Scientist: The target is a ribosomal subunit interface protein from Candidatus Magasanikbacteria, possibly just one domain: MTINIQCSNIESSGALKQYTETKLLTLTKFFDNIQKIDADIGVRDHHHNKGKKYYAEVNVYIPGKIVRVAKDTEDLYKAIDKVKDHLKVELQKIKEKMRRQDRRTIRDQKVYKPEVE

The starting binder is a nanobody, numbered sequentially along its chain: QVQLQESGGGLVQAGGSLRLSCTVSGRTLDVIVIGWFRQAAGKGREFVAAMDVRRDKTYHTDSVKGRFTISKDSAKNTMYLQMNSLKPEDTAVYYCAHARFTYGATSESRYINWGQGTQVTVSS

In silico complex, binder last:
């Protein structure tokens, strides 16, 4: 699993990239089989967002789907934190929906001799 | 990785209509935004319209707003630019391109792979 971080209209730093990577890696605790994560973090070029000039946009790639969240804030680290927290919620929803679909599929199949696991 | 191919350009009289197509192939999962840009002879490439193809959210430059409509056919991996009420100043080579992020979608520097272009000529 790879995490690709792009910085826009800010200078990239090792500390910023490490913070972002560390935060986004925690998402693997809430969803199996994350394939990659693409992140764009920084300052907006043309904005009149009353003090909210920082943003984070993150795309989490899972099989057949991309989970995407973006946040604008007054503090870049806060934007990263908010995006990670929102992604956690979305990934948990997807995981539960998959569990319900699996239960329905098993129930709808006429399995005469269930396997021993 | 991602390849894009435009089609549907041609010669049309002012007030007429054309529909451009952008067919996408390769790693289509990496495509988040598809945008249309145009370049008139002797000028820079300018933004026309774009779509976040996962959320069906569209963006248009002011000069084409209300005249151009962007849409998609996901089964064919194709995006369309319907151009109505065409004017001579719409004459240009039209390019489609893709990006991984929605921020800065009006800036050509955010776009990764580009098509070869299709000529649109609007006569008086």
């Amino acid at each position: 699993m790879t995490i690709n971080i792009q910085c826009s209209n800010i200078e990239s730093s090792g500390a910023l990239k490490q913070y972002t990577e560390t935060k986004l890696l925690t998402l693997t605790k809430f969803f199996d089989n994350i394939q990659k994560i693409d992140a764009d973090i920084g300052v907006r070029d043309h904005h009149h967002n009353k003090g909210k000039k920082y943003y984070a946009e993150v795309n989490v790639y899972i099989p057949g789907k991309i989970v995407r969240v973006a946040k604008d804030t007054e503090d870049l680290y806060k934007a990263i934190d908010k995006v990670k927290d929102h992604l956690k919620v979305e990934l948990q929803k997807i995981k539960e929906k998959m569990r319900r679909q699996d239960r329905r599929t098993i129930r709808d199949q006429k399995v005469y001799k269930p396997e021993v696991e | 990785q991602v390849q894009l191919q435009e089609s549907g350009g041609g010669l049309v009289q002012a007030g007429g209509s054309l529909r451009l197509s952008c067919t996408v192939s390769g790693r289509t999962l990496d495509v988040i935004v598809i945008g249309w840009f145009r370049q008139a002879a002797g000028k820079g490439r300018e933004f026309v319209a774009a779509m976040d193809v996962r959320r069906d959210k569209t963006y248009h430059t002011d000069s084409v707003k209300g005249r151009f409509t962007i849409s998609k056919d996901s089964a064919k991996n194709t995006m369309y630019l319907q151009m109505n009420s065409l004017k001579p100043e719409d004459t240009a080579v039209y390019y489609c391109a893709h990006a991984r992020f929605t921020y800065g979608a009006t800036s050509e520097s955010r776009y990764i792979n580009w098509g070869q272009g299709t000529q649109v000529t609007v006569s008086s």

Where does it sit?

Colleague: Mostly on the target's strands. CDR3 lies across the acidic D38, D40 and E57, while CDR1 and CDR2 meet K36, I66 and R68. Every structure and outcome here is a model's prediction, and no binding has been measured.

Scientist: Take I32Q, Y103E and R110K. In CDR1, I32 rests against target R68. In CDR3, Y103 touches target R44, D45, Y55 and E57, and R110 bonds to target S8 and D40.

Colleague: That ranks far worse than the start, with no reliable placement. Glutamate beside target E57 may be unwelcome, but the mutations can't be separated.

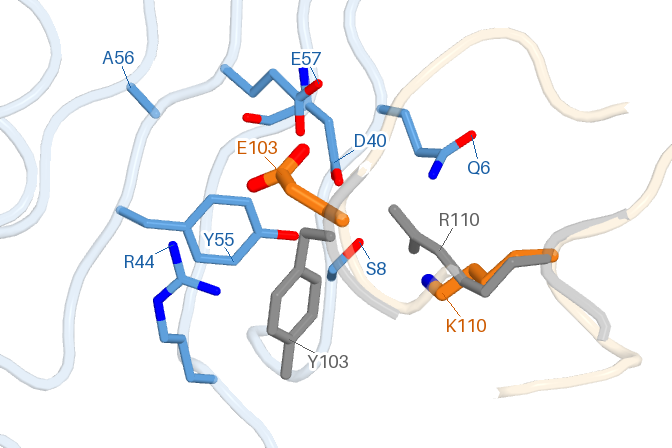
Y103E and R110K overlaid on the starting pose near target D40, Y55 and E57, with old side chains gray, new ones orange and target residues blue. Throughout, dashed lines are the polar contacts of just the one model drawn; the text follows the consensus of the predictions, so the two can differ.

Scientist: What about D30W, R55E and F101R? D30 pairs with target K36, R55 in CDR2 hydrogen-bonds to target R68's backbone, and F101 covers target D38, A39, D40 and E57.

Colleague: Far worse, and the pose is uncertain. Losing a salt bridge, a hydrogen bond and an aromatic contact together is probably too much.

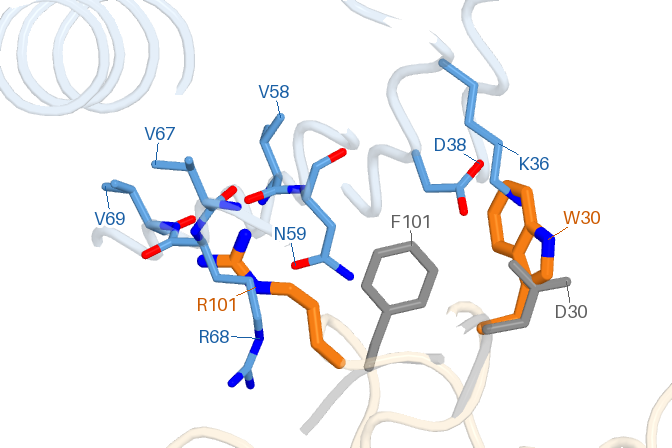
F101R and D30W overlaid on the starting pose, with target K36, D38 and R68.

Scientist: And R100E with A105P? R100 forms a salt bridge with target D38 and a backbone hydrogen bond to N59; A105 has no lasting contact.

Colleague: The mutant ranks far worse and finds no clear position. Glutamate could repel target D38, and proline could distort CDR3.

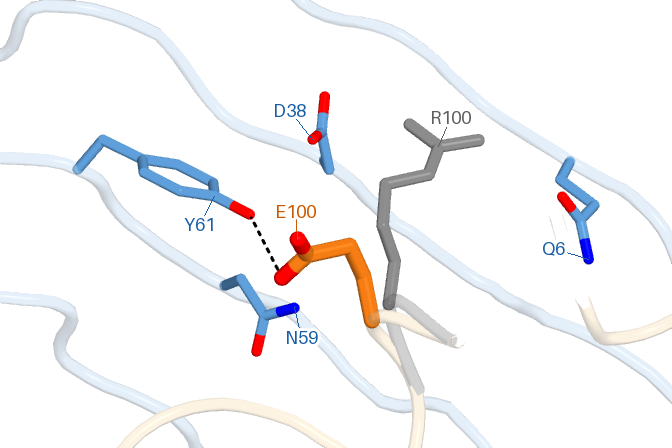
R100E with target D38 and N59.

Scientist: Suppose L29F and I32F, where the old residues lean on target I66 and R68 respectively?

Colleague: The ranking is far worse, without a trustworthy complex. Both positions stay hydrophobic, so size or shape may be the trouble at either.

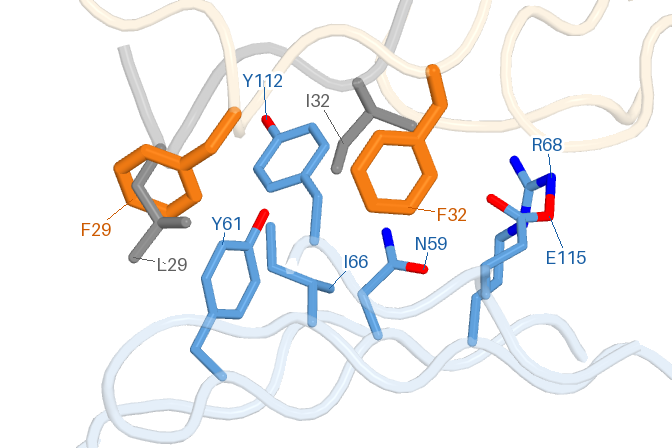
I32F and L29F with target Y61, I66 and R68.

Scientist: How about R100Y, F101R and T102H? R100 pairs with target D38, F101 covers the strand around it, and T102 hydrogen-bonds to target E57 through backbone and side chain.

Colleague: Far worse, with the docking unresolved. The middle of CDR3 likely anchors the binder, though no single residue can be blamed.

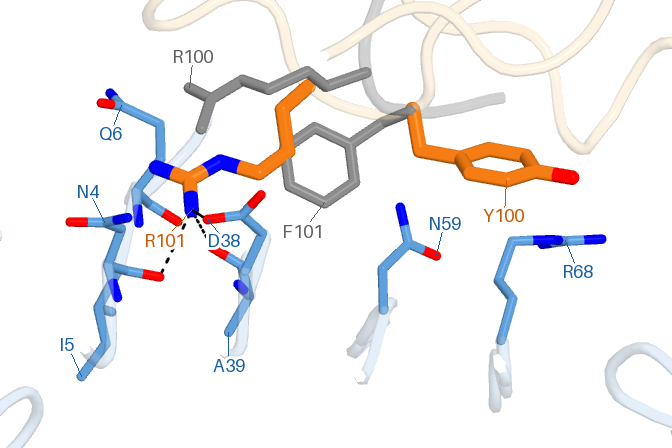
F101R and R100Y with target Q6, D38 and N59.

Scientist: Consider I32Y, D52N and Y103F. I32 touches target R68, D52 forms a salt bridge with it, and Y103 hydrogen-bonds to target D45's backbone.

Colleague: They rank far worse, leaving no dependable pose. Asparagine lacks the charge and phenylalanine the hydroxyl, so even modest substitutions may cost something, as may the bulk at 32.

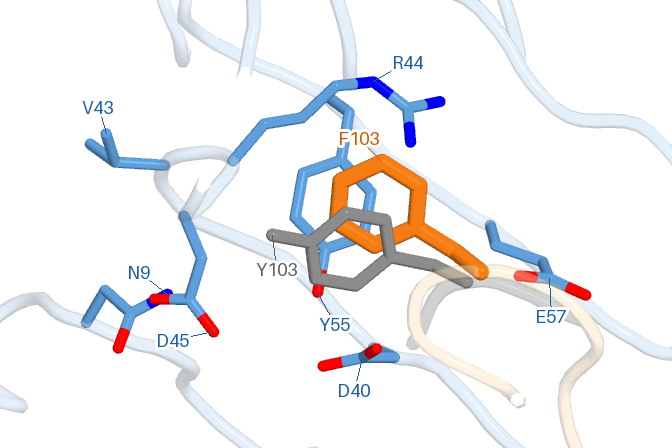
Y103F overlaid on the starting pose, with target R44, D45 and Y55.

Scientist: What of I32K, D52V and F101M? The first two positions contact target R68, and F101 spans target D38 to D40 and E57.

Colleague: That mutant ranks far worse and can't be placed reliably. Plausibly target R68 suffers from losing an acidic partner and gaining a positive neighbour.

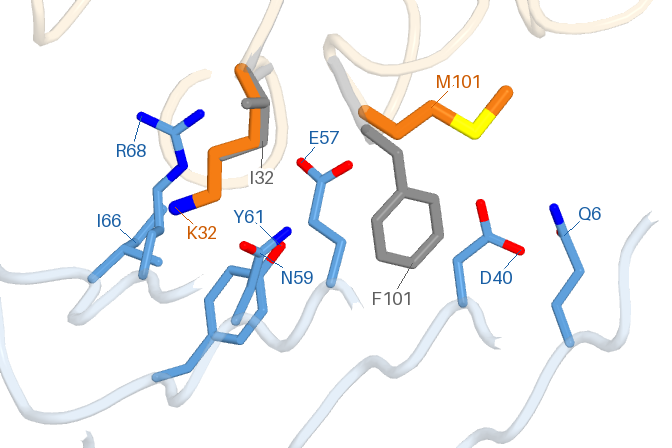
F101M and I32K overlaid on the starting pose, with target D40, E57 and R68.

Scientist: Try Y103G with R110I. Y103 lies against target R44 and Y55, and R110 bonds to target S8 and D40.

Colleague: It comes out far worse, with no settled arrangement. Glycine has no ring to offer, and isoleucine can't form a salt bridge; either could matter.

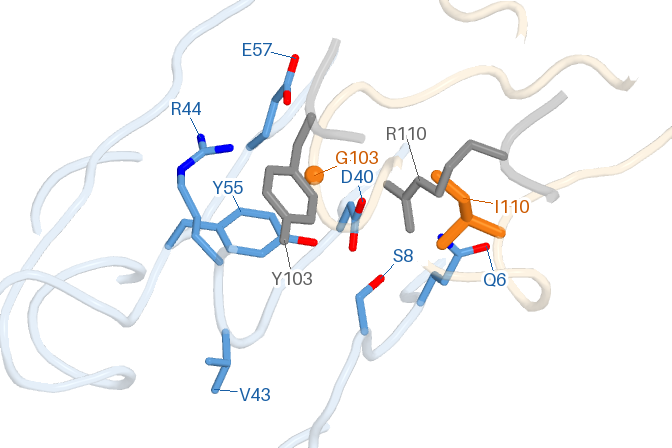
Y103G and R110I with target S8, D40, R44 and Y55.

Scientist: And G104L? That CDR3 glycine makes no steady contact.

Colleague: It ranks far better and becomes the current lead. Leucine nestles against target R44 and D45. Binder F101 now reaches target Q6, while Y103 presses on target E57 and trades its hydrogen bond to D45's backbone for one to D72. The leucine probably fills empty space and steadies the loop.

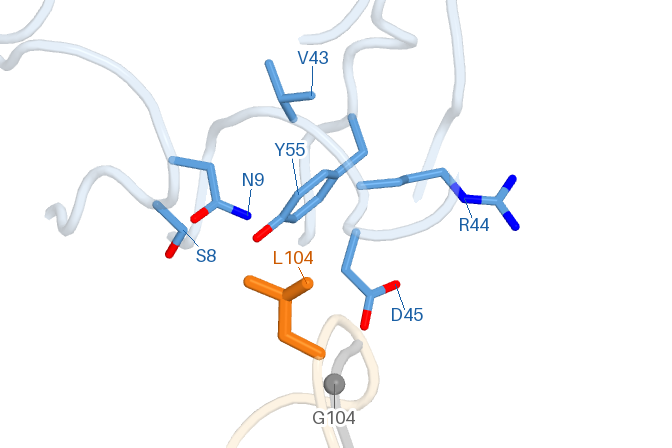
G104L with target R44, D45 and Y55.

Scientist: On that lead, what does L29R do? L29 touches target G64 and I66.

Colleague: It ranks far worse, and the placement becomes doubtful. A hydrophobic contact may be lost, but the contacts don't explain so large a drop.

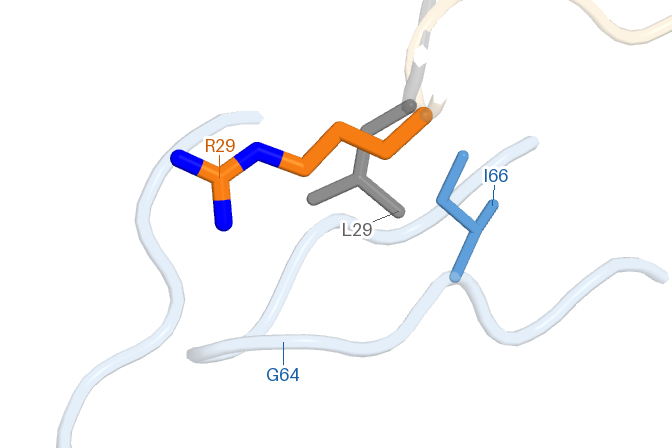
L29R overlaid on the lead's pose, with target G64 and I66.

Scientist: Then R54H with R55G? R54 only grazes target I66 and R68, while R55 lies along R68 and bonds to its backbone.

Colleague: Far worse than the current lead, with no credible pose. R55's contacts may outweigh the repulsion between two arginines, although R54H could contribute.

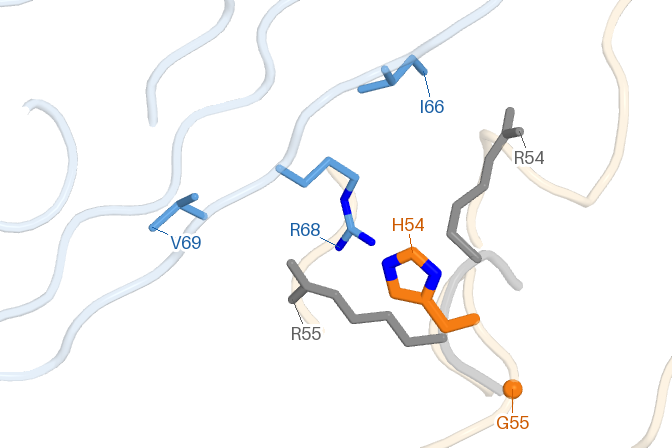
R55G and R54H overlaid on the lead's pose, with target I66 and R68.

Scientist: What about I32E alone, at the position resting on target R68?

Colleague: The mutant ranks far worse and lacks a convincing placement. A nearby arginine doesn't guarantee a useful salt bridge. Isoleucine's compact nonpolar shape probably suits the hydrocarbon part of that side chain.

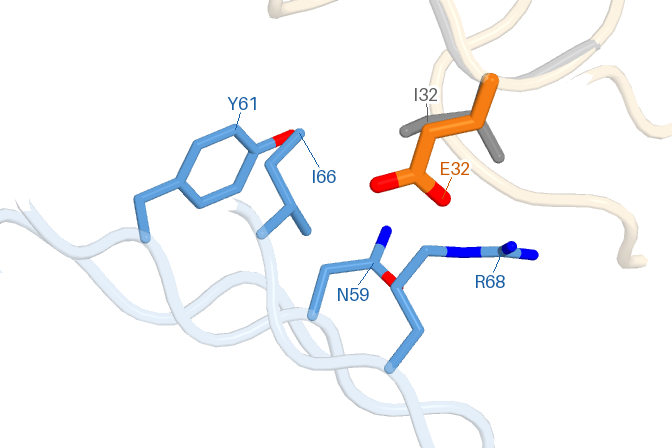
I32E overlaid on the lead's pose, with target I66 and R68.

Scientist: Take S107R with R110K. S107 has no regular partner, and R110 bonds to target S8 and D40.

Colleague: This ranks better, and both mutations enter the current lead. R107 hydrogen-bonds to target N9 and forms a salt bridge with D45, K110 keeps the old contacts, and binder L104 also meets target Y55. The added charge pair is the likeliest reason, though S107R isn't isolated.

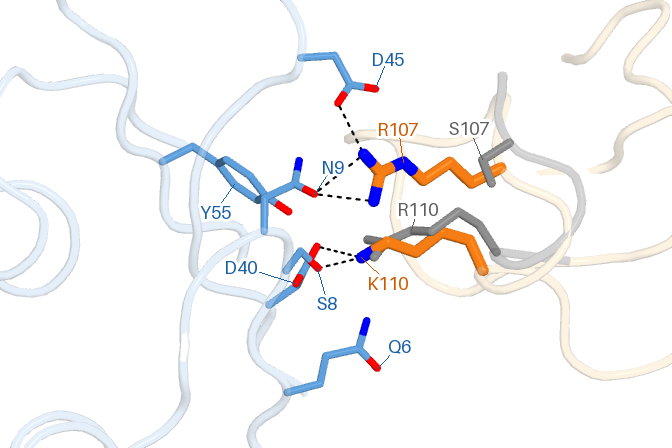
R110K and S107R with target S8, N9, D40 and D45.

Scientist: How do L29R, R54Y and L104F fare? L29 now touches target Y61 and I66, R54 brushes target I66 and R68, and L104 sits against target R44, D45 and Y55.

Colleague: They rank about the same, so the lead stays. R29 touches target Y61 and hydrogen-bonds to Q35 and the backbones of I62 and K65. Y54 rests on target I66, and F104 adds target S8. Binder R100 presses on target D38, but binder D30 also approaches that acid, so gains and costs may cancel. Evidently R29 can fit in this background.

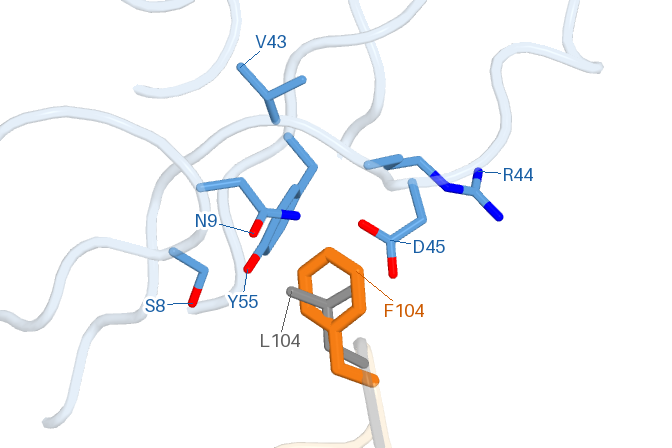
L104F with target S8, R44, D45 and Y55.

Scientist: And L29F with Y103R? L29 contacts target Y61 and I66; Y103 touches target R44, Y55, E57, A70 and D72.

Colleague: The ranking is essentially level, and neither is kept. F29 lies on target G64, K65 and I66. R103 keeps the backbone bond to target E57 and forms a salt bridge with D72, but sits near the positive R44. Binder D30 loses its pairing with target K36. It looks like an even trade.

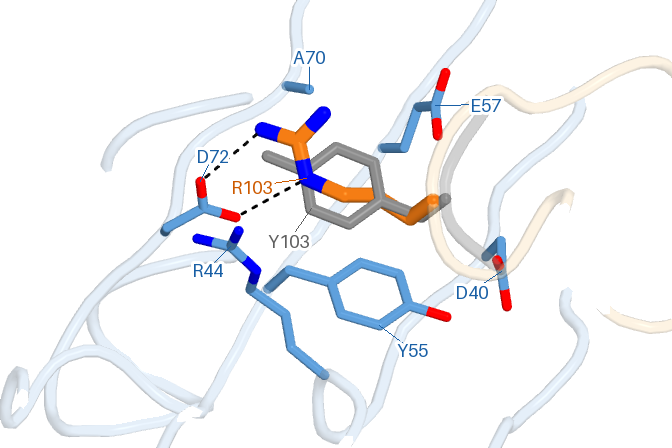
Y103R with target R44, Y55, E57 and D72.

Scientist: Suppose L29R, I34V and A105V? L29 touches target Y61 and I66, and the other two have no persistent contacts.

Colleague: That ranks better, and all three join the current lead. R29 hydrogen-bonds to target Q35 and the backbones of I62 and K65, while neither valine makes steady contact. Since L29R alone fares badly on an earlier lead, its value seems to depend on context. The valines might shape the loops, but the contacts can't assign credit.

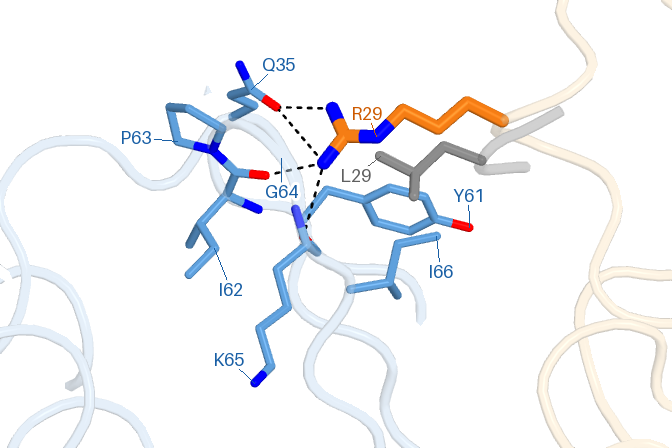
L29R with target Q35, I62 and K65.

Scientist: What about R27D, I32R and K110T? R27 sits near the like-charged target K36, I32 rests on target R68, and K110 bonds to target S8 and D40.

Colleague: The combination ranks far worse, with no secure pose. Any relief near K36 is probably outweighed by setting arginine against R68 or by removing the salt bridge to D40.

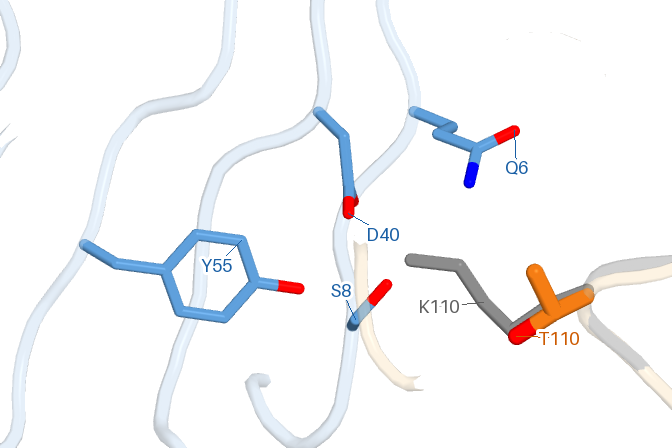
K110T overlaid on the lead's pose, with target S8 and D40.

Scientist: And T102G? T102 hydrogen-bonds to target E57 through both backbone and side chain.

Colleague: It ranks worse, so the lead stands. The backbone bond survives, but the side-chain bond is gone. That hydroxyl likely helps, and glycine may also loosen the loop.

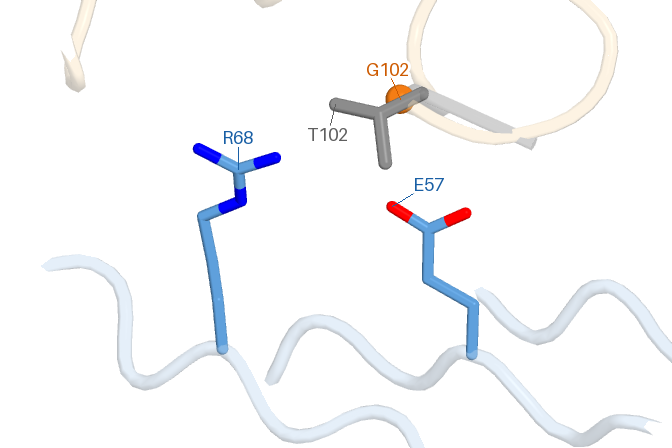
T102G with target E57 and R68.

Scientist: Which design is best overall?

Colleague: The one carrying L29R, I34V, G104L, A105V, S107R and R110K. It ranks far better than the start, with a confidently predicted interface: QVQLQESGGGLVQAGGSLRLSCTVSGRTRDVIVVGWFRQAAGKGREFVAAMDVRRDKTYHTDSVKGRFTISKDSAKNTMYLQMNSLKPEDTAVYYCAHARFTYLVTRESKYINWGQGTQVTVSS

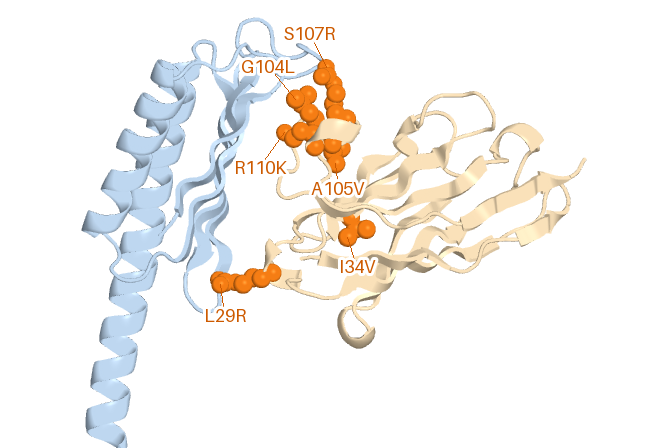
The final complex, with the target pale blue, the binder pale orange and side chains that differ from the start as orange spheres.

Scientist: So what does this target want from a binder?

Colleague: The predictions favor a CDR3 that follows the strands, with backbone hydrogen bonds to target E57 and N59, a hydroxyl at binder 102, and F101's ring across the surface. They favor positive side chains at binder 100, 107 and 110, facing target D38, D45 and D40. Position 103 takes tyrosine, or perhaps arginine, reaching target D72. The clearest single gain comes from a sizeable hydrophobic residue at 104, against target R44 and D45.

In the other loops, they favor I32, D52 and R55 around target R68, and D30 beside target K36. Arginine at 29 can reach the target's backbone, but only in some backgrounds.

They disfavor glycine at 102 and replacing I32: every mutant changing that isoleucine ranks far worse, though only I32E isolates it. Acids at 100 or 103, losing F101 and removing the charge at 52 or 110 also look risky, but that evidence comes only from combined mutations.